Side-chain replacements in a nanobody against a Methylobacter DUF6916 protein

The target was a DUF6916 domain-containing protein from Methylobacter, or possibly one domain of it: MNLSLEQASPLVGTNFTIHTQAGLIDLQLIDVAELPRRNIPEQFRTPLSLVFTGPPDILLLQDIYLVEHAELGQHQWLMGPILSINPGVNDNKLYYEIMFA

The starting nanobody, numbered sequentially along its chain, was: EVQLVESGGGLVQPGGSLRLSCTASGMISRYAAMGWYRQAPGNQRELAATIASNGITNYADSVKGRFTISRDKNTVYLQMNSLKPEDTAVYYCHLLQELSENVERTYWGQGTQVTVSS

A model of the two together, with the target as the first chain:
């Protein structure tokens, strides 16, 4: 799926379900942004970043996950953990990113 | 359901010793890592000591040489010697295990209070 900023932005605040062999894990989409192109050739898209929060007690290591959303259906996307986007604030949450490039 | 039950906390004078224990019950992987974290009032929870299933240990710098972690199956112990007032905290038992490939889960006990005061 070639997900666009326009398609993803309305979904901020909604849950995405990650299918794992350990069961279903819900993440909440908290931010959608296009990233700077920096010398990216014209034939490649502007990078799109989706940032999620998840339960503090379950860690999803970087992998390709089956990701499900009510509005988007099921997709296999590369997702990995990232540092908190709120430096200096301990909110006891884990953060993840899916990048479309 | 994994449950962790701590015991052994209490009030002790500086220079004293305490031994904490924690027993894990439920579906515990033989590869699970266990350990102890602590949280003083107004502070973030911080690592004190961990022990892997293969016996490899790791200690925070602040406790090295004074604390010794050990393990017998699903029970972990923390021997705390030469206790200082700055060791005063709630000590939490910690268990980390893989639920499936690339999916890990952390479990916490309810905590046991350690108070070092004259």
């Amino acid at each position: 799926m070639n997900l666009s900023l326009e398609q993803a932005s309305p979904l901020v605040g909604t849950n995405f379900t990650i299918h794992t062999q350990a069961g279903l894990i819900d993440l909440q989409l908290i931010d959608v942004a296009e990233l700077p192109r920096r010398n990216i050739p014209e034939q490649f898209r502007t990078p799109l970043s989706l940032v999620f929060t998840g339960p503090p007690d379950i860690l999803l290591l970087q992998d390709i996950y089956l990701v499900e959303h009510a509005e988007l259906g099921q997709h296999q996307w590369l997702m990995g953990p990232i540092l908190s986007i709120n430096p200096g604030v301990n909110d006891n949450k884990l953060y993840y990113e899916i990048m479309f490039a | 359901e994994v449950q962790l039950v701590e015991s052994g906390g209490g009030l002790v004078q500086p220079g004293g010793s305490l031994r904490l224990s924690c027993t894990a019950s439920g579906m515990i992987s033989r590869y699970a890592a266990m350990g102890w974290y602590r949280q003083a009032p107004g502070n973030q929870r911080e690592l004190a000591a961990t022990i892997a299933s293969n016996g490899i240990t790791n200690y925070a710098d602040s406790v090295k040489g004074r604390f010794t972690i050990s393990r017998d199956k699903n029970t972990v112990y923390l021997q705390m010697n030469s206790l200082k007032p700055e060791d005063t905290a709630v000590y939490y038992c910690h268990l980390l295990q893989e639920l499936s490939e690339n999916v890990e889960r952390t479990y916490w006990g309810q905590g046991t209070q350690v108070t070092v005061s004259s």

All structures and binding outcomes here were predicted by computer, not measured in an experiment.

The first mutant combined Ser29Thr and Ala32Leu in the nanobody's CDR1 and ranked higher than the starting design. Neither position held a steady target contact before or after, so any effect was probably indirect. In CDR3, Glu104 gained packing against target Leu61, while Ser100 lost its packing against target Gln21. This mutant became the reference, and both replacements were carried forward.

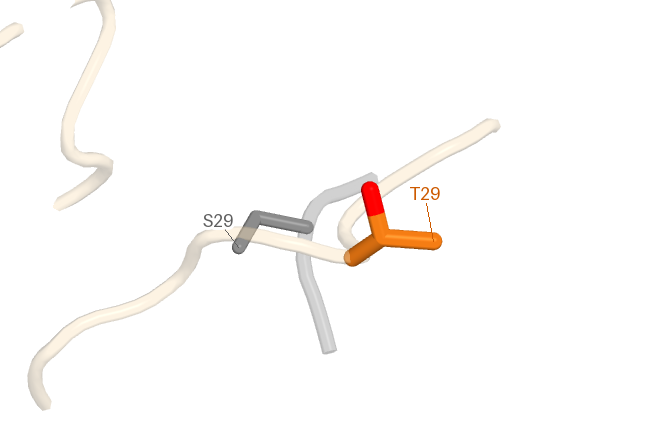
Ser29Thr, with no target residue near enough to draw; close-ups show old side chains in gray, new ones in orange and target residues in blue. The close-ups each come from a single predicted structure, whose polar contacts are dashed; the discussion ignores those that don't recur across predictions.

With Asn102Arg and Val103Asn in CDR3, predicted binding was greatly reduced, and no reliable pose emerged. In the reference, Asn102 paired its backbone with target Leu61 and hydrogen-bonded to target Asp63 and, through its backbone, Tyr65. Val103 nestled against target Thr20, Ala22, Ile25 and Leu60. A polar amide probably suited that mostly nonpolar patch poorly, though the long arginine could also have been responsible.

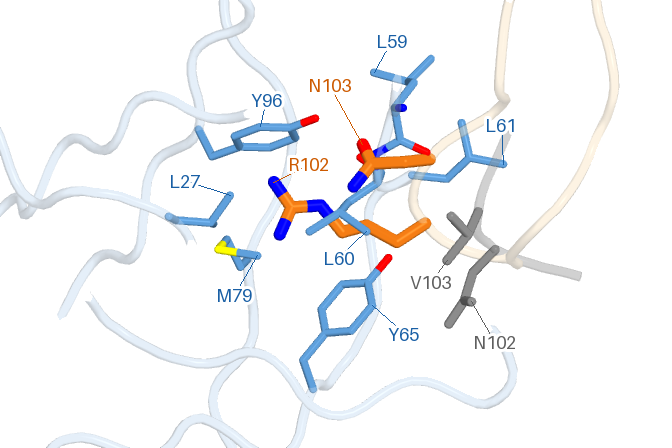
Asn102Arg and Val103Asn, laid onto the reference pose near target Leu59, Leu60, Leu61 and Tyr65.

Asn102Lys with Thr106Asn underperformed the reference in silico. Lys102 kept the backbone pairing and lay against target Leu61 and Asp63, but the hydrogen bonds to Asp63 and Tyr65 disappeared, as did Val103's contact with target Ile25. Asn106 preserved threonine's backbone bond to target Asp57. A positive charge near Asp63 was apparently no substitute for asparagine's short amide.

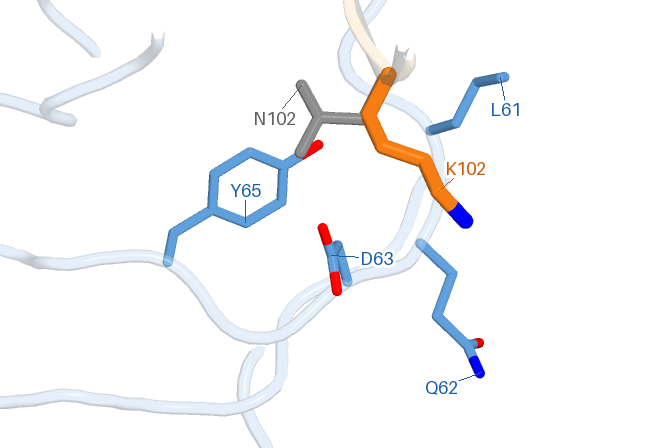
Asn102Lys beside target Leu61, Gln62, Asp63 and Tyr65.

The combination of Ser100Glu, Val103Phe and Thr106Val ranked far lower and could not be placed with confidence. Ser100 had only grazed target Gln21 and Ala22, and Thr106 had bonded through its backbone. Val103 had the most side-chain packing to lose, so crowding by the phenyl ring was a plausible, unisolated cause.

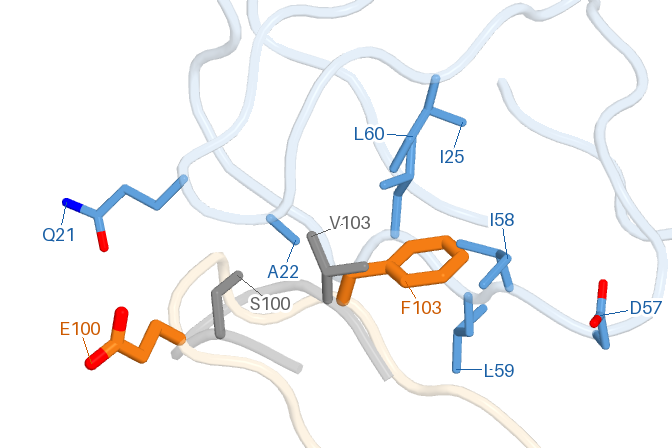
Val103Phe and Ser100Glu, laid onto the reference pose near target Gln21, Ala22, Ile25 and Leu60.

Ser100Ala and Val103Ser were predicted to diminish binding sharply, leaving no dependable pose. Alanine removed only a hydroxyl at a marginal contact. Serine at 103, however, put a small polar group where valine's branched hydrocarbon had met target Leu60 and its neighbors, which seemed the likelier loss.

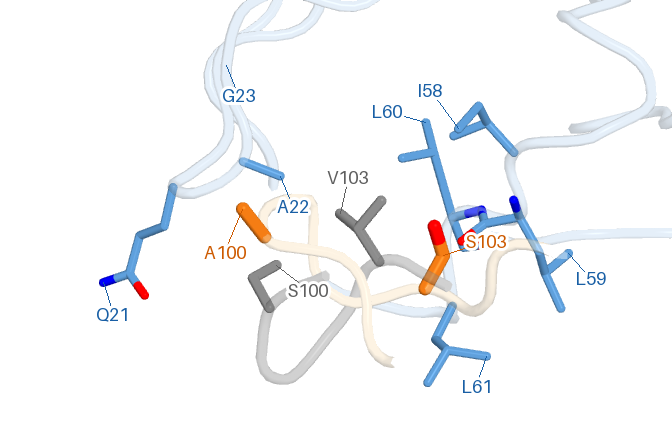
Val103Ser and Ser100Ala, laid onto the reference pose near target Gln21, Ala22 and Leu60.

A mutant carrying Ser100Arg, Asn102Tyr and Glu104Asp fell far below the reference in the ranking, with its placement unresolved. Glu104 had paired backbones with target Leu59 and rested against Leu59 and Leu61. Aspartate offered one methylene less for that packing, while tyrosine replaced the hydrogen-bonding amide at 102 and arginine added bulk at 100. Their effects could not be separated.

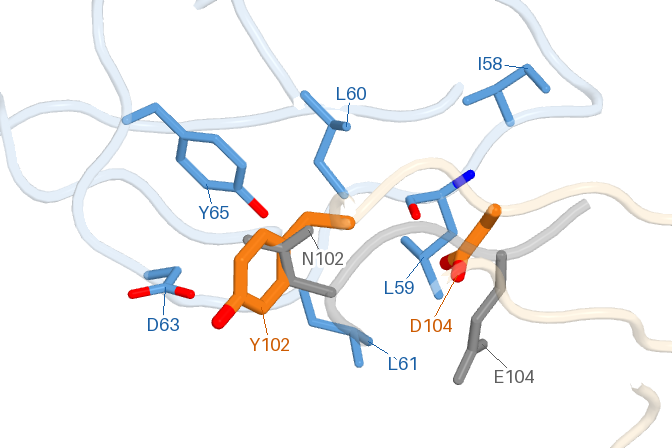
Asn102Tyr and Glu104Asp, laid onto the reference pose near target Leu59, Leu61, Asp63 and Tyr65.

Tyr31Ile in CDR1, with Glu98Gln and Thr106Ser in CDR3, outperformed the reference in silico. Positions 31 and 98 made no lasting target contact in either form, and Ser106 retained the backbone bond to target Asp57. The contacts therefore did not explain the gain. All three replacements were carried forward in the new reference.

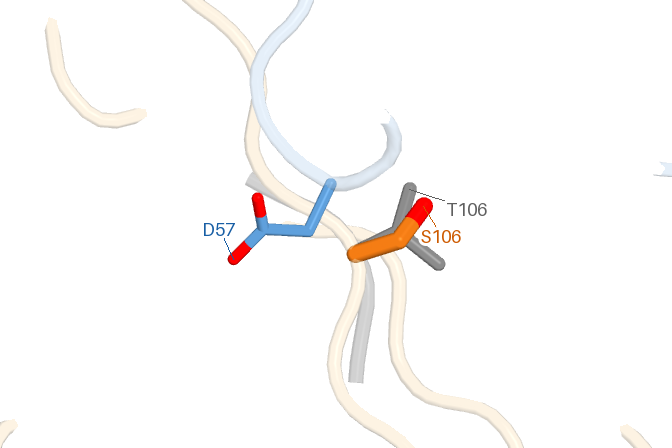
Thr106Ser beside target Asp57.

Predicted binding was reduced by Ser100Val, Asn102Lys and Arg105Lys. Val100 settled against target Gln21 and Ala22, while Val103 lost Ala22. Lys105 preserved arginine's salt bridge to target Asp57 and its packing on Ile58. Lys102 again gave up the hydrogen bonds to target Asp63 and Tyr65, a repeated loss that pointed toward this position.

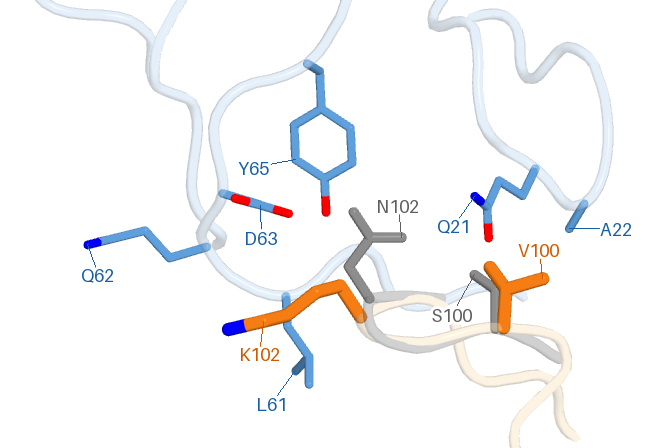
Asn102Lys and Ser100Val with target Gln21, Ala22, Leu61, Asp63 and Tyr65.

Leu99Asp, Ser100Asn and Asn102Phe together ranked much lower, and no credible complex was obtained. Leu99 had leaned on target Ala22, a nonpolar contact ill suited to a carboxylate. Phenylalanine at 102 could not supply a side-chain hydrogen bond to target Asp63. Either change might have outweighed the one at the peripheral position 100.

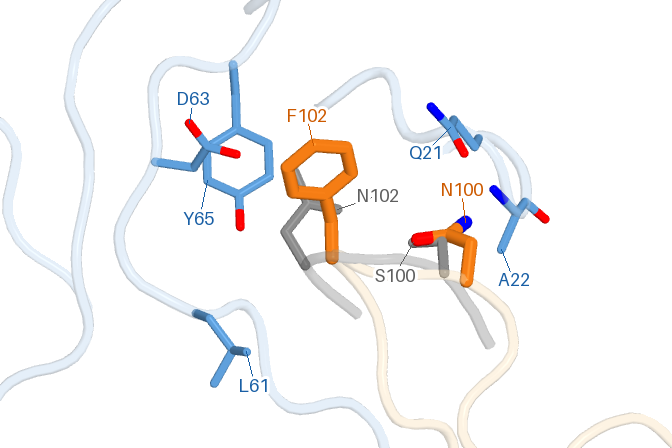
Asn102Phe and Ser100Asn near target Gln21, Ala22, Leu61, Asp63 and Tyr65.

The mutant with Leu99Val, Ser100Phe and Ser106Asn underperformed by a wide margin in silico, and its pose moved. Val99 left target Ala22 to pair backbones with Ile85, Phe100 lay against target Val51, Ile82, Leu83, Ser84 and Tyr95, and Asn106 bonded to target Glu34 instead of Asp57. Gone were the links from Asn102 to target Tyr65, Val103 to Thr20 and Arg105 to Asp57. The aromatic ring may have favored another hydrophobic surface, but the new contacts evidently did not compensate.

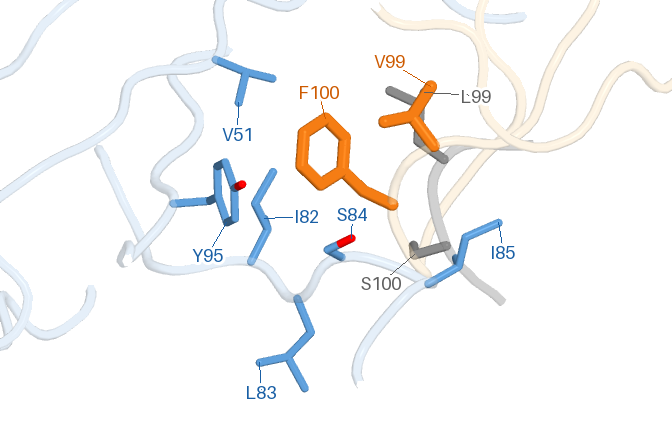
Ser100Phe and Leu99Val with target Val51, Ile82, Leu83, Ile85 and Tyr95, the old binder laid onto the new pose.

Under Leu99Tyr, Asn102Gly and Val103Ser, predicted binding dropped steeply and the pose was uncertain. Tyrosine enlarged the side chain facing target Ala22, glycine removed the amide that had bonded to target Asp63, and serine again withdrew nonpolar surface from target Leu60. Glycine may also have loosened the loop.

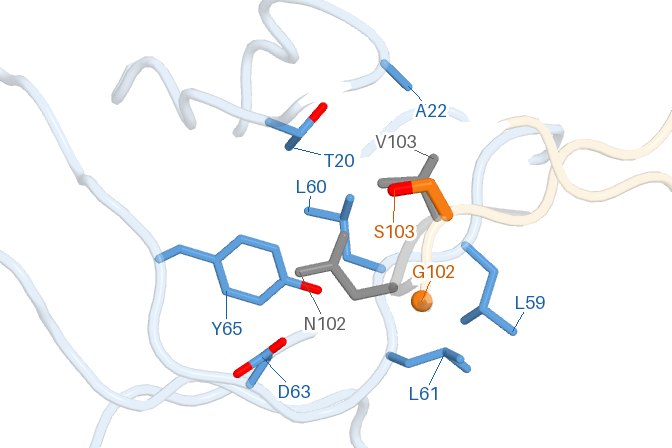
Asn102Gly and Val103Ser, laid onto the reference pose near target Thr20, Leu60, Asp63 and Tyr65.

Asn102Trp, Arg105Asn and Ser106Lys gave a far lower rank and no trustworthy pose. A bulky indole replaced the amide beside target Asp63, and neutral Asn105 could not reproduce the salt bridge to target Asp57. Lysine introduced a positive charge one position along, which apparently did not make up for these changes.

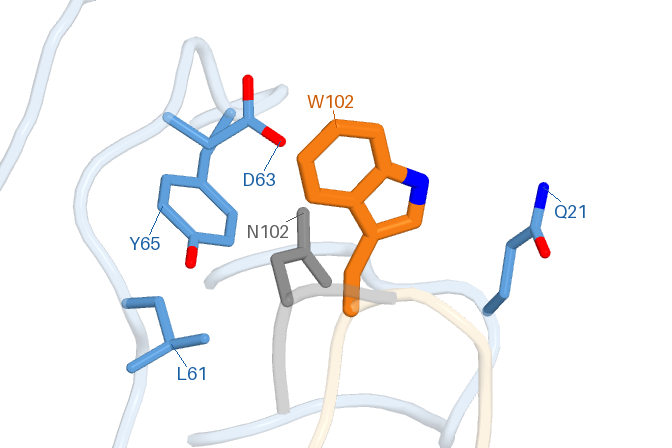
Asn102Trp, laid onto the reference pose near target Gln21, Leu61, Asp63 and Tyr65.

Glu101Ala with Glu104Asp was predicted to weaken binding greatly, and the nanobody shifted on the target. Position 101 only brushed target Leu61 in either form. Asp104 kept the backbone bond to target Leu59 but no longer packed against Leu59 or Leu61. Since its charge was unchanged, the result suggested that glutamate's length mattered, although Ala101 might have contributed.

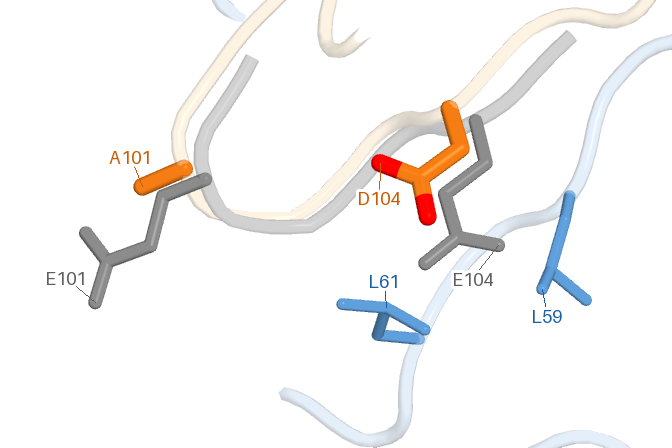
Glu104Asp and Glu101Ala beside target Leu59 and Leu61.

Pairing Leu99Phe with Glu104Asp also ranked far lower, this time without a convincing pose. Phenylalanine kept position 99 nonpolar but changed the shape presented to target Ala22. Aspartate had now accompanied a large decline with different partners each time, strengthening the inference that the target's leucines favored the longer side chain.

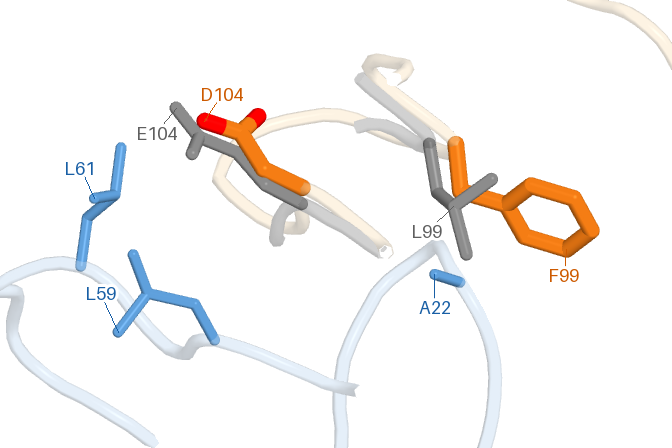
Glu104Asp and Leu99Phe, laid onto the reference pose near target Ala22, Leu59 and Leu61.

Ser100Gln, Val103Ile and Arg105Ile reduced predicted binding. Gln100 gained a hydrogen bond to the backbone of target Gln21, and the nanobody's Trp108 gained one to target Asp57. Ile103 stayed against target Thr20 and Leu60, trading Ala22 for Tyr65, so a similar branched side chain could be accommodated. Ile105 still touched target Ile58 but lost the salt bridge, a possible reason for the decline.

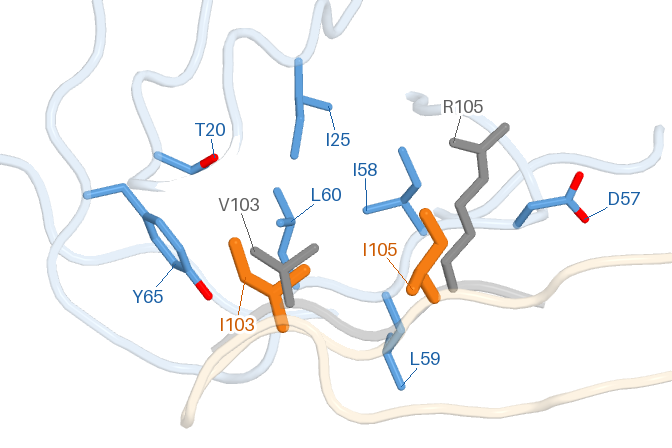
Val103Ile and Arg105Ile with target Thr20, Asp57, Ile58, Leu60 and Tyr65.

The Arg105Gly and Ser106Leu mutant ranked lower than the reference. Gly105 scarcely reached target Asp57, giving up both the salt bridge and the packing on Ile58. Leu106 kept the backbone bond and added packing against Asp57, while Leu99 lost target Ala22. The added contact seemed insufficient to replace arginine's charge and long stem.

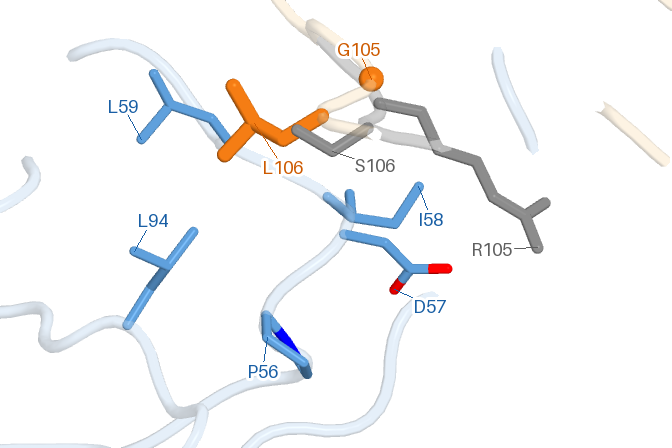
Ser106Leu and Arg105Gly with target Pro56, Asp57, Ile58 and Leu59.

For Leu99Gly with Asn102Met, predicted binding was much reduced and no pose could be trusted. Glycine left no side chain to meet target Ala22, and methionine lacked the amide that had bonded to target Asp63.

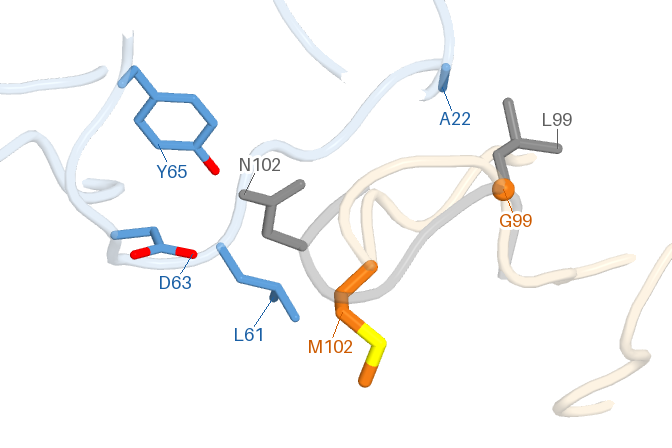
Asn102Met and Leu99Gly, laid onto the reference pose near target Ala22, Leu61, Asp63 and Tyr65.

Asn102Met with Ser106Arg underperformed in silico. Met102 kept the backbone pairing and packed against target Leu61 and Asp63, but the hydrogen bonds to Asp63 and Tyr65 were lost. Arg106 retained its backbone bond, reached the backbone of target Pro56 and formed a salt bridge with Asp57. Arg105 lost its own bridge, so that interaction was merely transferred. The milder decline than in the preceding mutant suggested that Gly99 had been costly, or that Arg106 partly compensated.

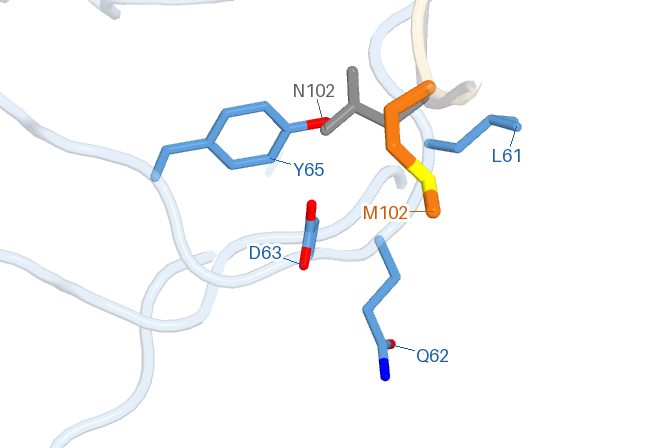
Asn102Met beside target Leu61, Gln62, Asp63 and Tyr65.

The best design overall carried Ser29Thr, Tyr31Ile, Ala32Leu, Glu98Gln and Thr106Ser. It ranked far higher than the starting nanobody, with a moderately confident predicted interface.

Its sequence was: EVQLVESGGGLVQPGGSLRLSCTASGMITRILAMGWYRQAPGNQRELAATIASNGITNYADSVKGRFTISRDKNTVYLQMNSLKPEDTAVYYCHLLQQLSENVERSYWGQGTQVTVSS

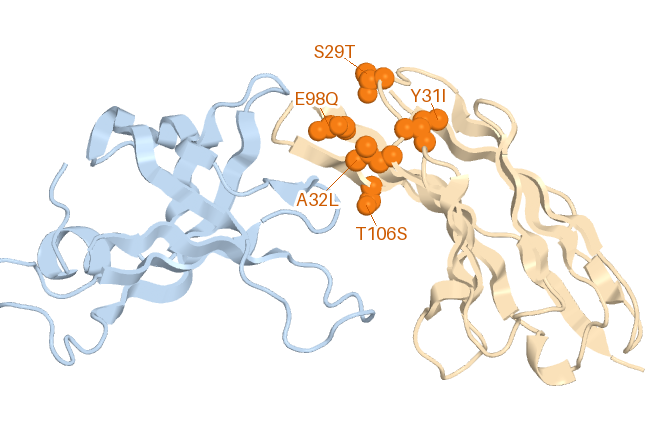
The final complex, with the target in pale blue, the nanobody in pale orange and side chains that differ from the start as orange spheres.

Against this target, the predictions favored a CDR3 running alongside the strand around Leu59, with nanobody positions 102, 104 and 106 pairing backbones with target Leu61, Leu59 and Asp57. The preferred side chains were leucine at 99 against target Ala22, asparagine at 102 beside Asp63 and Tyr65, and a compact branched hydrophobe at 103 against Thr20, Ala22 and Leu60. Glutamate at 104 had the length to cover target Leu59 and Leu61, and arginine at 105 both paired with Asp57 and packed on Ile58. Position 106 kept its backbone bond with varied side chains, and the best design had serine there.

The predictions disfavored every replacement tried at 99 and 102, polar or aromatic residues at 103, aspartate at 104 and loss of the positive charge at 105. Extra contacts from position 100 never accompanied a higher rank. Because replacements always came in groups, these preferences remained inferences. The predicted gains came from keeping the contacting side chains and changing residues that met the target only through the backbone, or had no steady contact with it.